Student: The target is a DUF2291 domain-containing protein, or possibly one domain of it: MSMRIALAAAVMLTLSGCRIVSQQKLAELQAPVNPHLAQAGEIYRQQIAPQVVNSALPLAELMKRIEQAKDFDGACQQLGYRAQPEFPCHFTTVVSGEIVAINSRSRSGRVTIKPDGAPLGAVEVQIGPVYRGTVLRDGYRGLNYGDFNDQTLFGEFGKAINQASIEGLGGFKPTVGEKITVYGVFSSWQMPAEPLLLTPVRIQPQGGL

The starting minibinder is: SAAELQARMDQAFERLLERLKRENRARGGSPAAEEKLLDRARRYYDFQVAATKGNPEAARNFLGFLEQ

Structure prediction before any mutation:
């Protein structure tokens, strides 16, 4: 094969795919890797998960403090986080309770726990293999959209953080009747109410009794 | 398709708005507080739709958040 034939083939291949899919693909293939995205697993393990664990309030106490605030915006400023005023507020919490239901029919697996002491009858806990939402990214105080300035990269960072959490659950195998303690993040637009969806950074099974 | 996914997100968002209305009214919230809450939720929705544009997996993840 001559060099001229190989060069012509390469040129034809580059022309054939560009118009409909290639604008997105070309940007992905040629965009510089964002350093935060490249390090998402380390950021999760070293910063996001520890931040959640260290700042978590028991759910009953958290809800009491939210109710005692003058308004929800003040509650969020004191007790939660959001990068922009239009976002729901993100709260870190720790919840203990008994697993009363397991839903793993879809890839968005979850368990329902009956929480100890909180003024809710149920809390939903995501267990994977896919999480709904990006609350682990959005609840983290260290990074926000401005550190990416690209909606696709910011979205992929959220996905990478979710995947890091799922991997960190270590193959948790829920059983109805098992008591667990969950450290995690949920979002709320107003006073937390059912359904409350908790995205975990740590699940500590207390079952086996 | 992208159009089907967008339609599903719109429907799920409408259900979220109805839930927020019910919760606010159940707590005795004012019509003014409700209007502010729904306006905030709409701005958030518009941001997330833009943030997931061109990324079907991220859009499905956002849809899952809306459908919870």
């Amino acid at each position: 094969m001559s060099m001229r034939i190989a060069l012509a083939a390469a040129v034809m291949l580059t022309l054939s795919g560009c118009r409909i899919v290639s604008q997105q693909k070309l940007a992905e293939l040629q965009a510089p890797v964002n350093p935060h995205l490249a390090q998402a697993g380390e950021i999760y393990r070293q910063q996001i998960a520890p931040q959640v664990v260290n700042s978590a309030l028991p759910l009953a106490e958290l809800m009491k403090r939210i109710e005692q605030a003058k308004d929800f915006d003040g509650a969020c400023q004191q007790l939660g986080y959001r990068a922009q005023p239009e976002f729901p507020c993100h709260f870190t919490t720790v919840v203990s309770g008994e697993i009363v239901a397991i839903n793993s029919r879809s890839r968005s697996g979850r368990v329902t726990i009956k929480p100890d002491g909180a003024p809710l009858g149920a809390v939903e806990v995501q267990i994977g293999p896919v999480y709904r939402g990006t609350v682990l990214r959005d609840g983290y105080r260290g990074l926000n959209y401005g550190d990416f300035n690209d909606q696709t990269l910011f979205g992929e960072f959220g996905k990478a953080i979710n995947q890091a959490s799922i991997e960190g659950l270590g193959g948790f195998k829920p059983t109805v009747g098992e008591k667990i303690t969950v450290y995690g993040v949920f979002s709320s637009w107003q006073m937390p109410a059912e359904p409350l969806l908790l995205t975990p950074v740590r699940i500590q099974p207390q079952g086996g009794l | 398709s992208a159009a089907e996914l967008q339609a599903r997100m719109d429907q799920a968002f409408e259900r979220l708005l109805e839930r927020l209305k019910r919760e606010n009214r159940a707590r005795g919230g004012s019509p003014a507080a409700e209007e502010k809450l729904l306006d905030r939720a709409r701005r958030y929705y518009d941001f997330q739709v833009a943030a997931t544009k061109g990324n079907p997996e991220a859009a499905r993840n956002f849809l899952g958040f809306l459908e919870q």

Where do they meet?

Tutor: The binder's first two helices gather around a target loop carrying Trp189 and Gln190. Its second helix also runs past the target's Glu86 and Phe87 to Gln151, and its third lies by the target's Arg132, Gly133 and Lys159. All the structures and outcomes here are model predictions, not experimental results. Residues are the binder's unless I assign them to the target.

Student: Each step modifies the incumbent, the best design so far. Should Glu57 to Asp go into affinity maturation?

Tutor: Yes, it is predicted to boost binding, so it is kept. Glu57, on helix 3, rests against the target's Lys159 and forms a salt bridge with it. Asp keeps the bridge without the packing. Its shorter side chain may have less freedom to lose on binding.

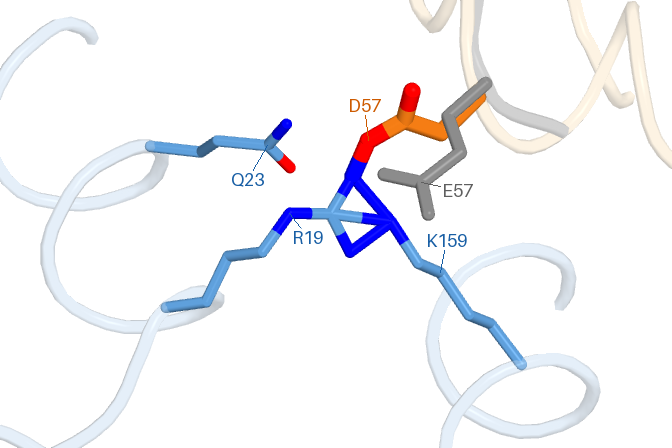
Glu57 to Asp with the target's Arg19, Gln23 and Lys159, showing the old side chain in gray, the new in orange and target residues in blue. Dashes in these pictures mark polar contacts in a single prediction; the text counts only contacts that most of the models share.

Student: Does Glu23 to Gln make a better, worse or equivalent binder?

Tutor: A worse one, by prediction. Both side chains hydrogen-bond from helix 1 to the target's Gln190, and Gln also reaches the backbone of its Glu194. However, Arg27 loses its own bond to that target glutamine. Perhaps the negative charge helps hold Arg27 in position.

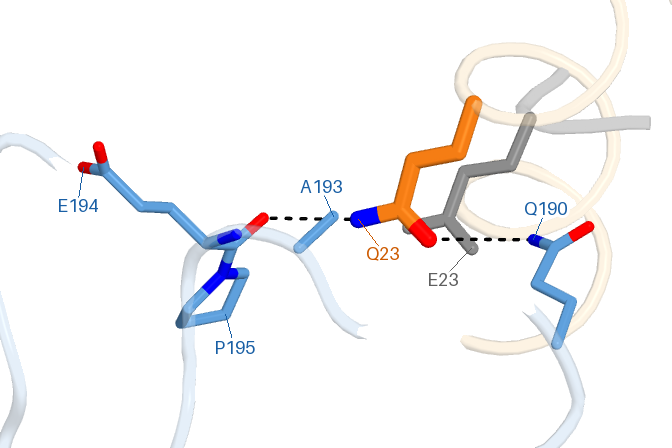
Glu23 to Gln near the target's Gln190 and Glu194.

Student: Is binding enhanced by Phe47 to Met?

Tutor: No, computed binding is essentially unaltered. Phe47, on helix 2, lies against the target's Phe87, and Met covers both that ring and the neighboring Glu86. Arg43 gains a salt bridge while Arg40 loses one. A flexible hydrophobic chain seems an adequate substitute for the ring.

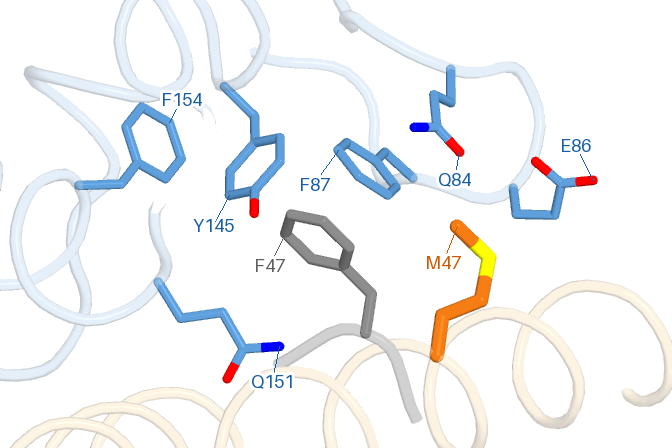
Phe47 to Met with the target's Glu86 and Phe87.

Student: Is binding preserved with Gln48 to Lys?

Tutor: Preserved and improved, the model says, so Lys48 joins Asp57 in the incumbent. Gln48, on helix 2, has no lasting contact with the target. Lys sits near the target's Arg137, a like charge, and Arg40 loses its salt bridge to the target's Asp73. These contacts don't explain the gain.

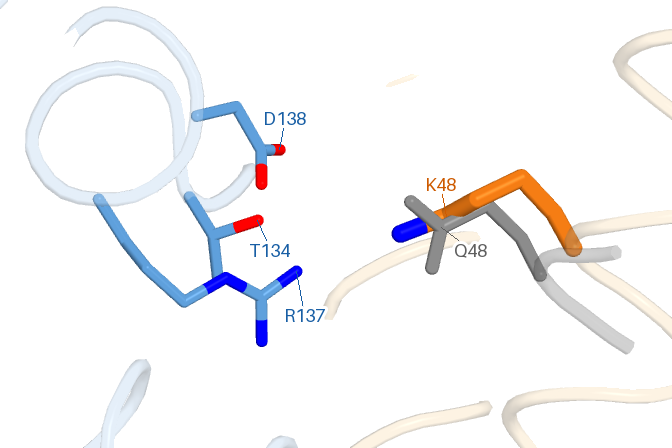
Gln48 to Lys near the target's Arg137 and Asp138.

Student: How does Ala51 to His compare with the incumbent?

Tutor: It probably matches it in predicted binding. Ala51, late in helix 2, only grazes the target's Gln151, whereas His leans on that residue and on the target's Tyr145. There seems to be room for a ring, but little reward.

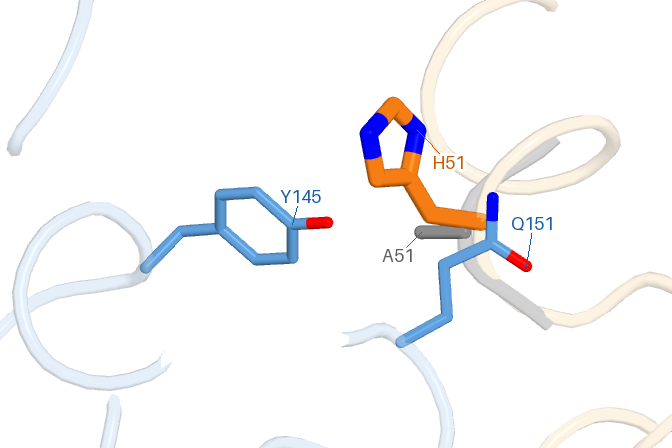
Ala51 to His with the target's Tyr145 and Gln151.

Student: Good or bad for binding: Glu23 to Asp?

Tutor: Neither, as modelled. The shorter acid gives up the hydrogen bond to the target's Gln190, merely brushing it and the target's Ala193. Since Gln keeps that bond and fares worse, charge may matter more here than the bond.

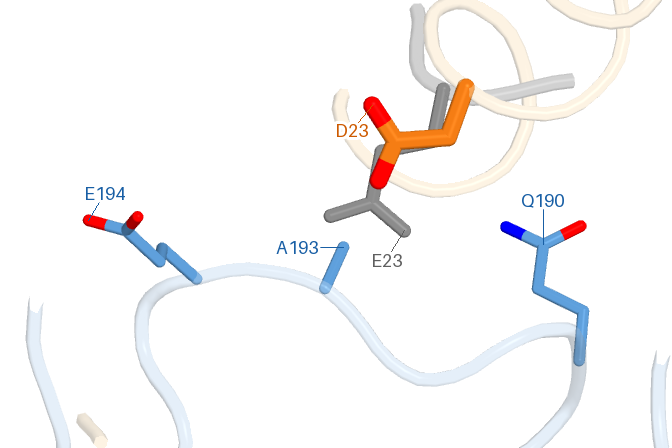
Glu23 to Asp near the target's Gln190 and Ala193.

Student: Should Phe65 to Asn go forward?

Tutor: It's optional, as predicted binding seems unaffected, and the incumbent stays. From helix 3, both residues cover the target's Gly133, and Asn adds hydrogen bonds to its Thr134. Meanwhile Asn61 loses bonds to the target's backbone at Tyr131 and Gly133, so gains and losses may cancel.

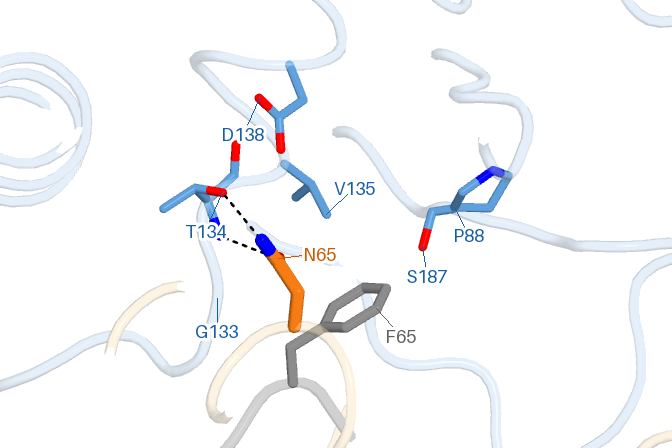
Phe65 to Asn with the target's Gly133 and Thr134.

Student: Is Leu16 to His better, worse or equivalent?

Tutor: It is predicted to be worse. Leu16, on helix 1, just skims the target's Trp189, while His presses against it and adds a hydrogen bond. Burying a polar ring among hydrophobic neighbors may cost more than that bond repays.

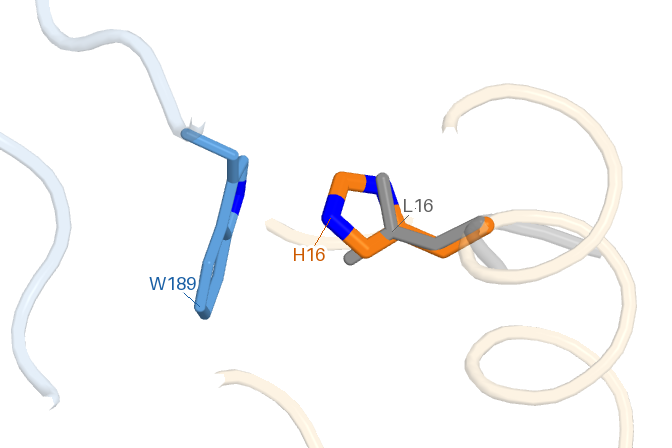
Leu16 to His beside the target's Trp189.

Student: Does Asn61 to Tyr enhance binding?

Tutor: No, predicted binding is greatly diminished. Asn61, on helix 3, nestles against the target's Gly133 and hydrogen-bonds to the backbone there and at the target's Tyr131. Tyr loses all this and lies against the target's Lys159 instead. A compact amide probably suits that exposed backbone in a way a bulky ring cannot.

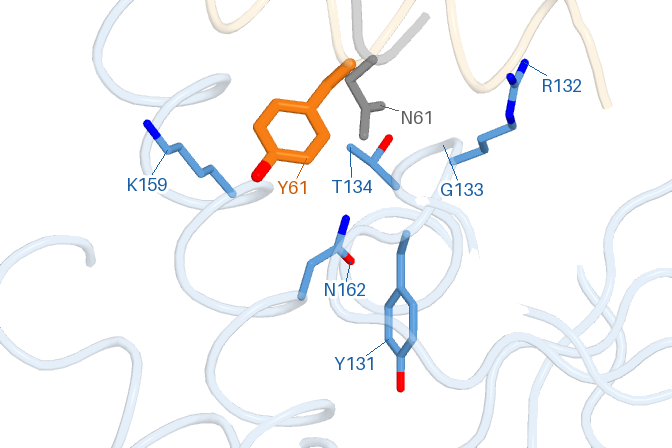
Asn61 to Tyr with the target's Tyr131, Gly133 and Lys159.

Student: Does Ala58 to Gln preserve binding?

Tutor: It improves predicted binding and enters the incumbent. Ala58, on helix 3, makes no consistent target contact, but Gln reaches the backbone of the target's Thr152 with a hydrogen bond and rests on its Gly155. Asn55, Gly64 and Arg40 also gain polar contacts, although Asp57 loses its salt bridge. The longer side chain plausibly spans a gap to the target's helix.

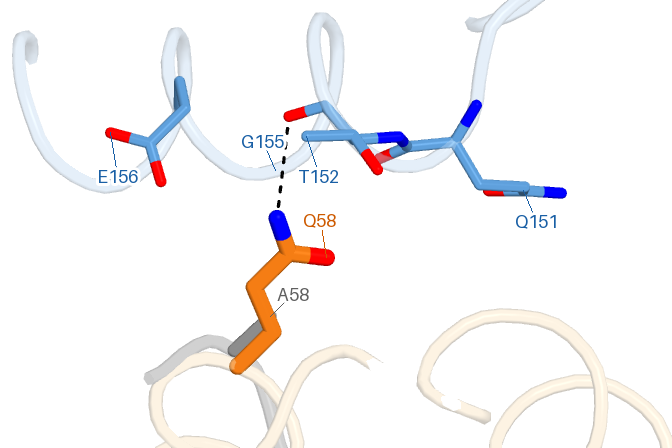
Ala58 to Gln with the target's Thr152 and Gly155.

Student: How does Phe47 to Tyr compare with this incumbent?

Tutor: They are probably level in computed binding. Tyr keeps the contact with the target's Phe87 and adds a hydrogen bond to its Gln151, while Arg40 slips off the target's Trp189. Phe, Met and Tyr all serve, suggesting that hydrophobic cover is what counts.

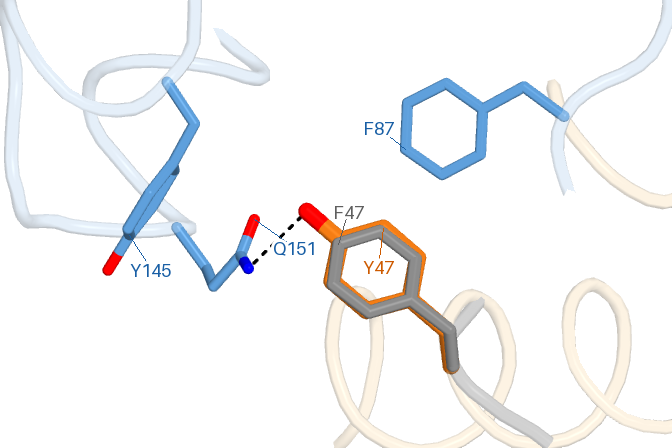
Phe47 to Tyr with the target's Phe87 and Gln151.

Student: Is Ala51 to Leu good or bad?

Tutor: Neither, in the prediction. Leu extends Ala's contact with the target's Gln151 to its Tyr145 and Phe154. However, Gln58 loses its bond to the target's backbone, and Arg40 leaves the target's Trp189. As with His, extra bulk brings no evident benefit.

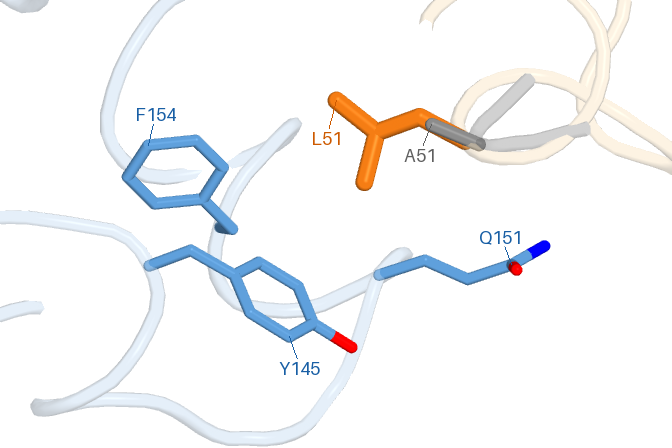
Ala51 to Leu with the target's Tyr145, Gln151 and Phe154.

Student: Should Phe65 to Ile be carried forward?

Tutor: No, it is expected to undermine binding severely. Ile still touches the target's Gly133, but Gln58 loses its hydrogen bond, Arg40 its salt bridge and Ala51 its contact with the target's Gln151. Since Asn is tolerated, losing the ring is unlikely to be the whole cause. Ile branches close to the backbone, which may shift how the helix sits.

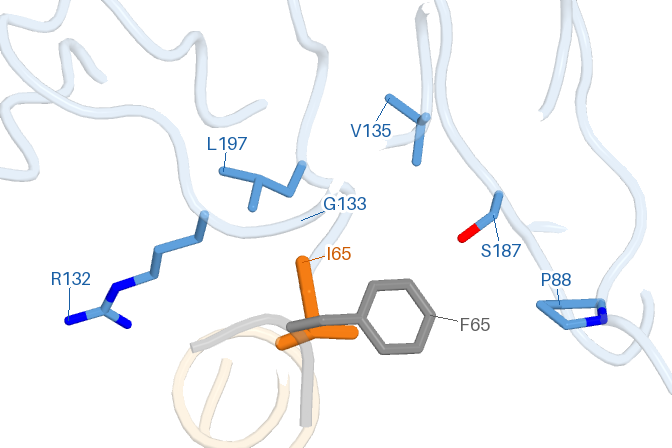
Phe65 to Ile near the target's Gly133 and Val135.

Student: Better, worse or equivalent: Gly64 to Ile?

Tutor: Far worse, as computed. The backbone of Gly64, on helix 3, hydrogen-bonds to the target's Arg132. Ile trades that bond for side-chain contact, and Asn61 loses its bond to the target's Tyr131. Having no side chain probably lets the helix approach this loop closely.

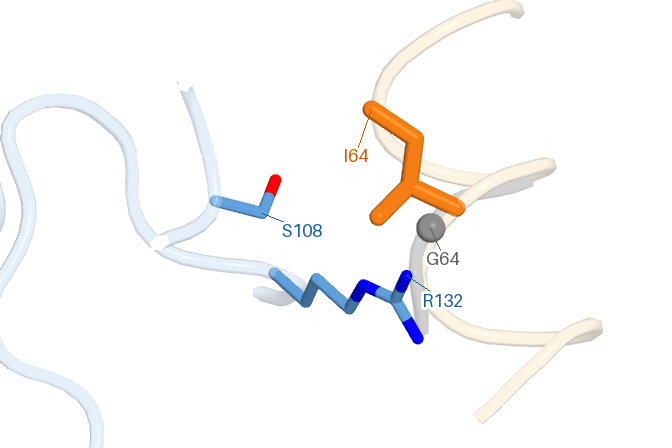
Gly64 to Ile with the target's Ser108 and Arg132.

Student: Is binding enhanced by Ala41 to Pro?

Tutor: No, it is predicted to stay about the same. Pro sits more firmly against the target's Trp189 than Ala does, but Leu16 and Leu37 lose touch with that ring. Proline usually strains a helix, so the tolerance in helix 2 deserves caution.

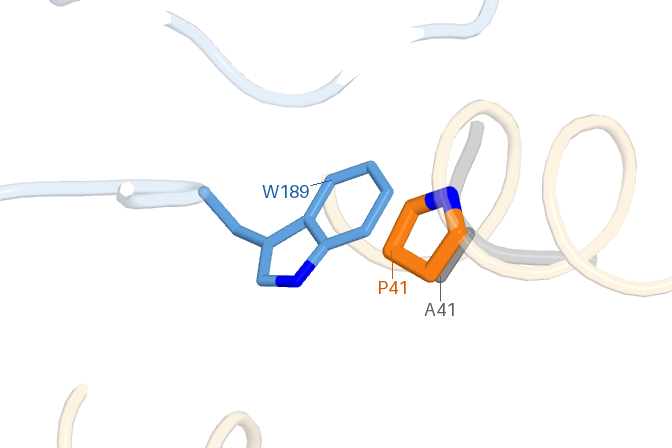
Ala41 to Pro beside the target's Trp189.

Student: Is binding preserved with Arg19 to Gln?

Tutor: Yes, essentially, according to the model. Arg19, on helix 1, lies along the target's Pro195 and hydrogen-bonds to its backbone, whereas Gln hardly reaches it. That contact apparently contributes little.

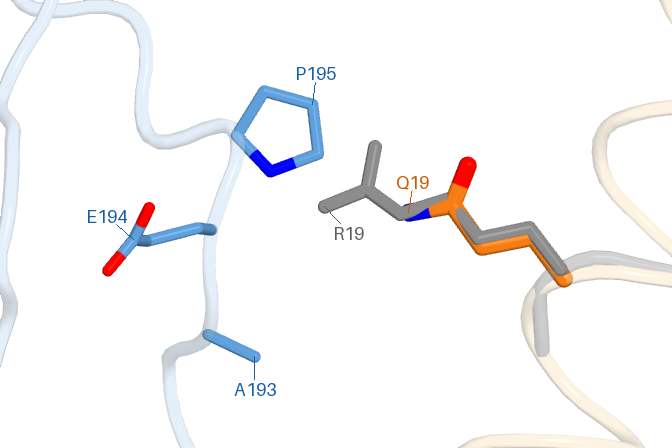
Arg19 to Gln near the target's Pro195.

Student: How does Asn24 to Tyr measure up against the incumbent?

Tutor: Its predicted binding is probably a match. Tyr turns a glancing contact between helix 1 and the target's Gln190 into a fuller one, and Asp57 regains its salt bridge. Neither seems enough to displace the incumbent.

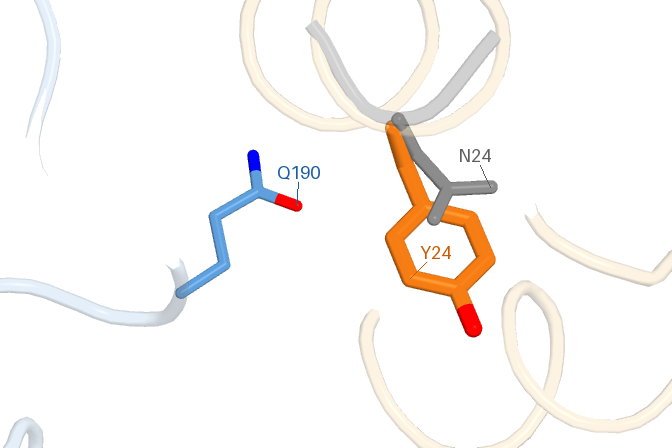
Asn24 to Tyr beside the target's Gln190.

Student: Which design is best overall?

Tutor: The one combining Glu57 to Asp, Gln48 to Lys and Ala58 to Gln. It is predicted to bind far better than the start, with a confidently modelled interface: SAAELQARMDQAFERLLERLKRENRARGGSPAAEEKLLDRARRYYDFKVAATKGNPDQARNFLGFLEQ

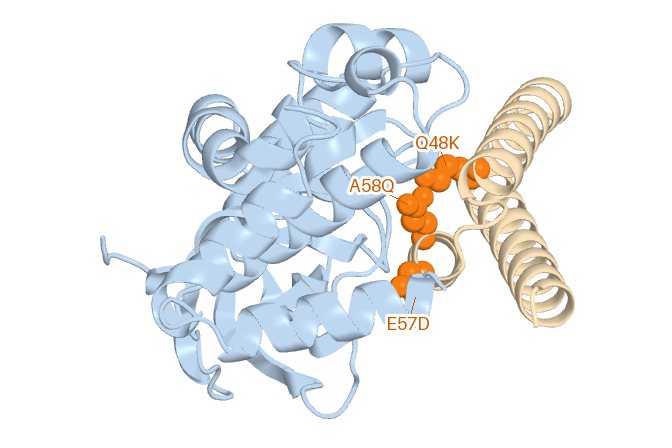
The final complex, with the target pale blue, the binder pale orange and side chains that differ from the start as orange spheres.

Student: So what does this target want from a binder?

Tutor: The predictions favor a close, polar fit along helix 3: Asn61 against the target's backbone at Tyr131 and Gly133, Gly64 by its Arg132, and Gln58 reaching its Thr152. They also favor Asp57, though its salt bridge does not persist, and Lys48, for reasons that remain unclear.

Around the target's Trp189, the preferred design has Leu16, Leu20, Leu37 and Tyr44, though only the first of these is varied. Position 23 seems to need an acid, and position 47 a sizable hydrophobic group for the target's Phe87. Positions 19, 24, 41 and 51 tolerate the replacements tried without gaining from them.

Above all, the predictions argue against bulk at 61 or 64 and Ile at 65, and less strongly against His at 16 or Gln at 23. An added contact alone is a poor guide to predicted binding, especially when neighbors give up theirs.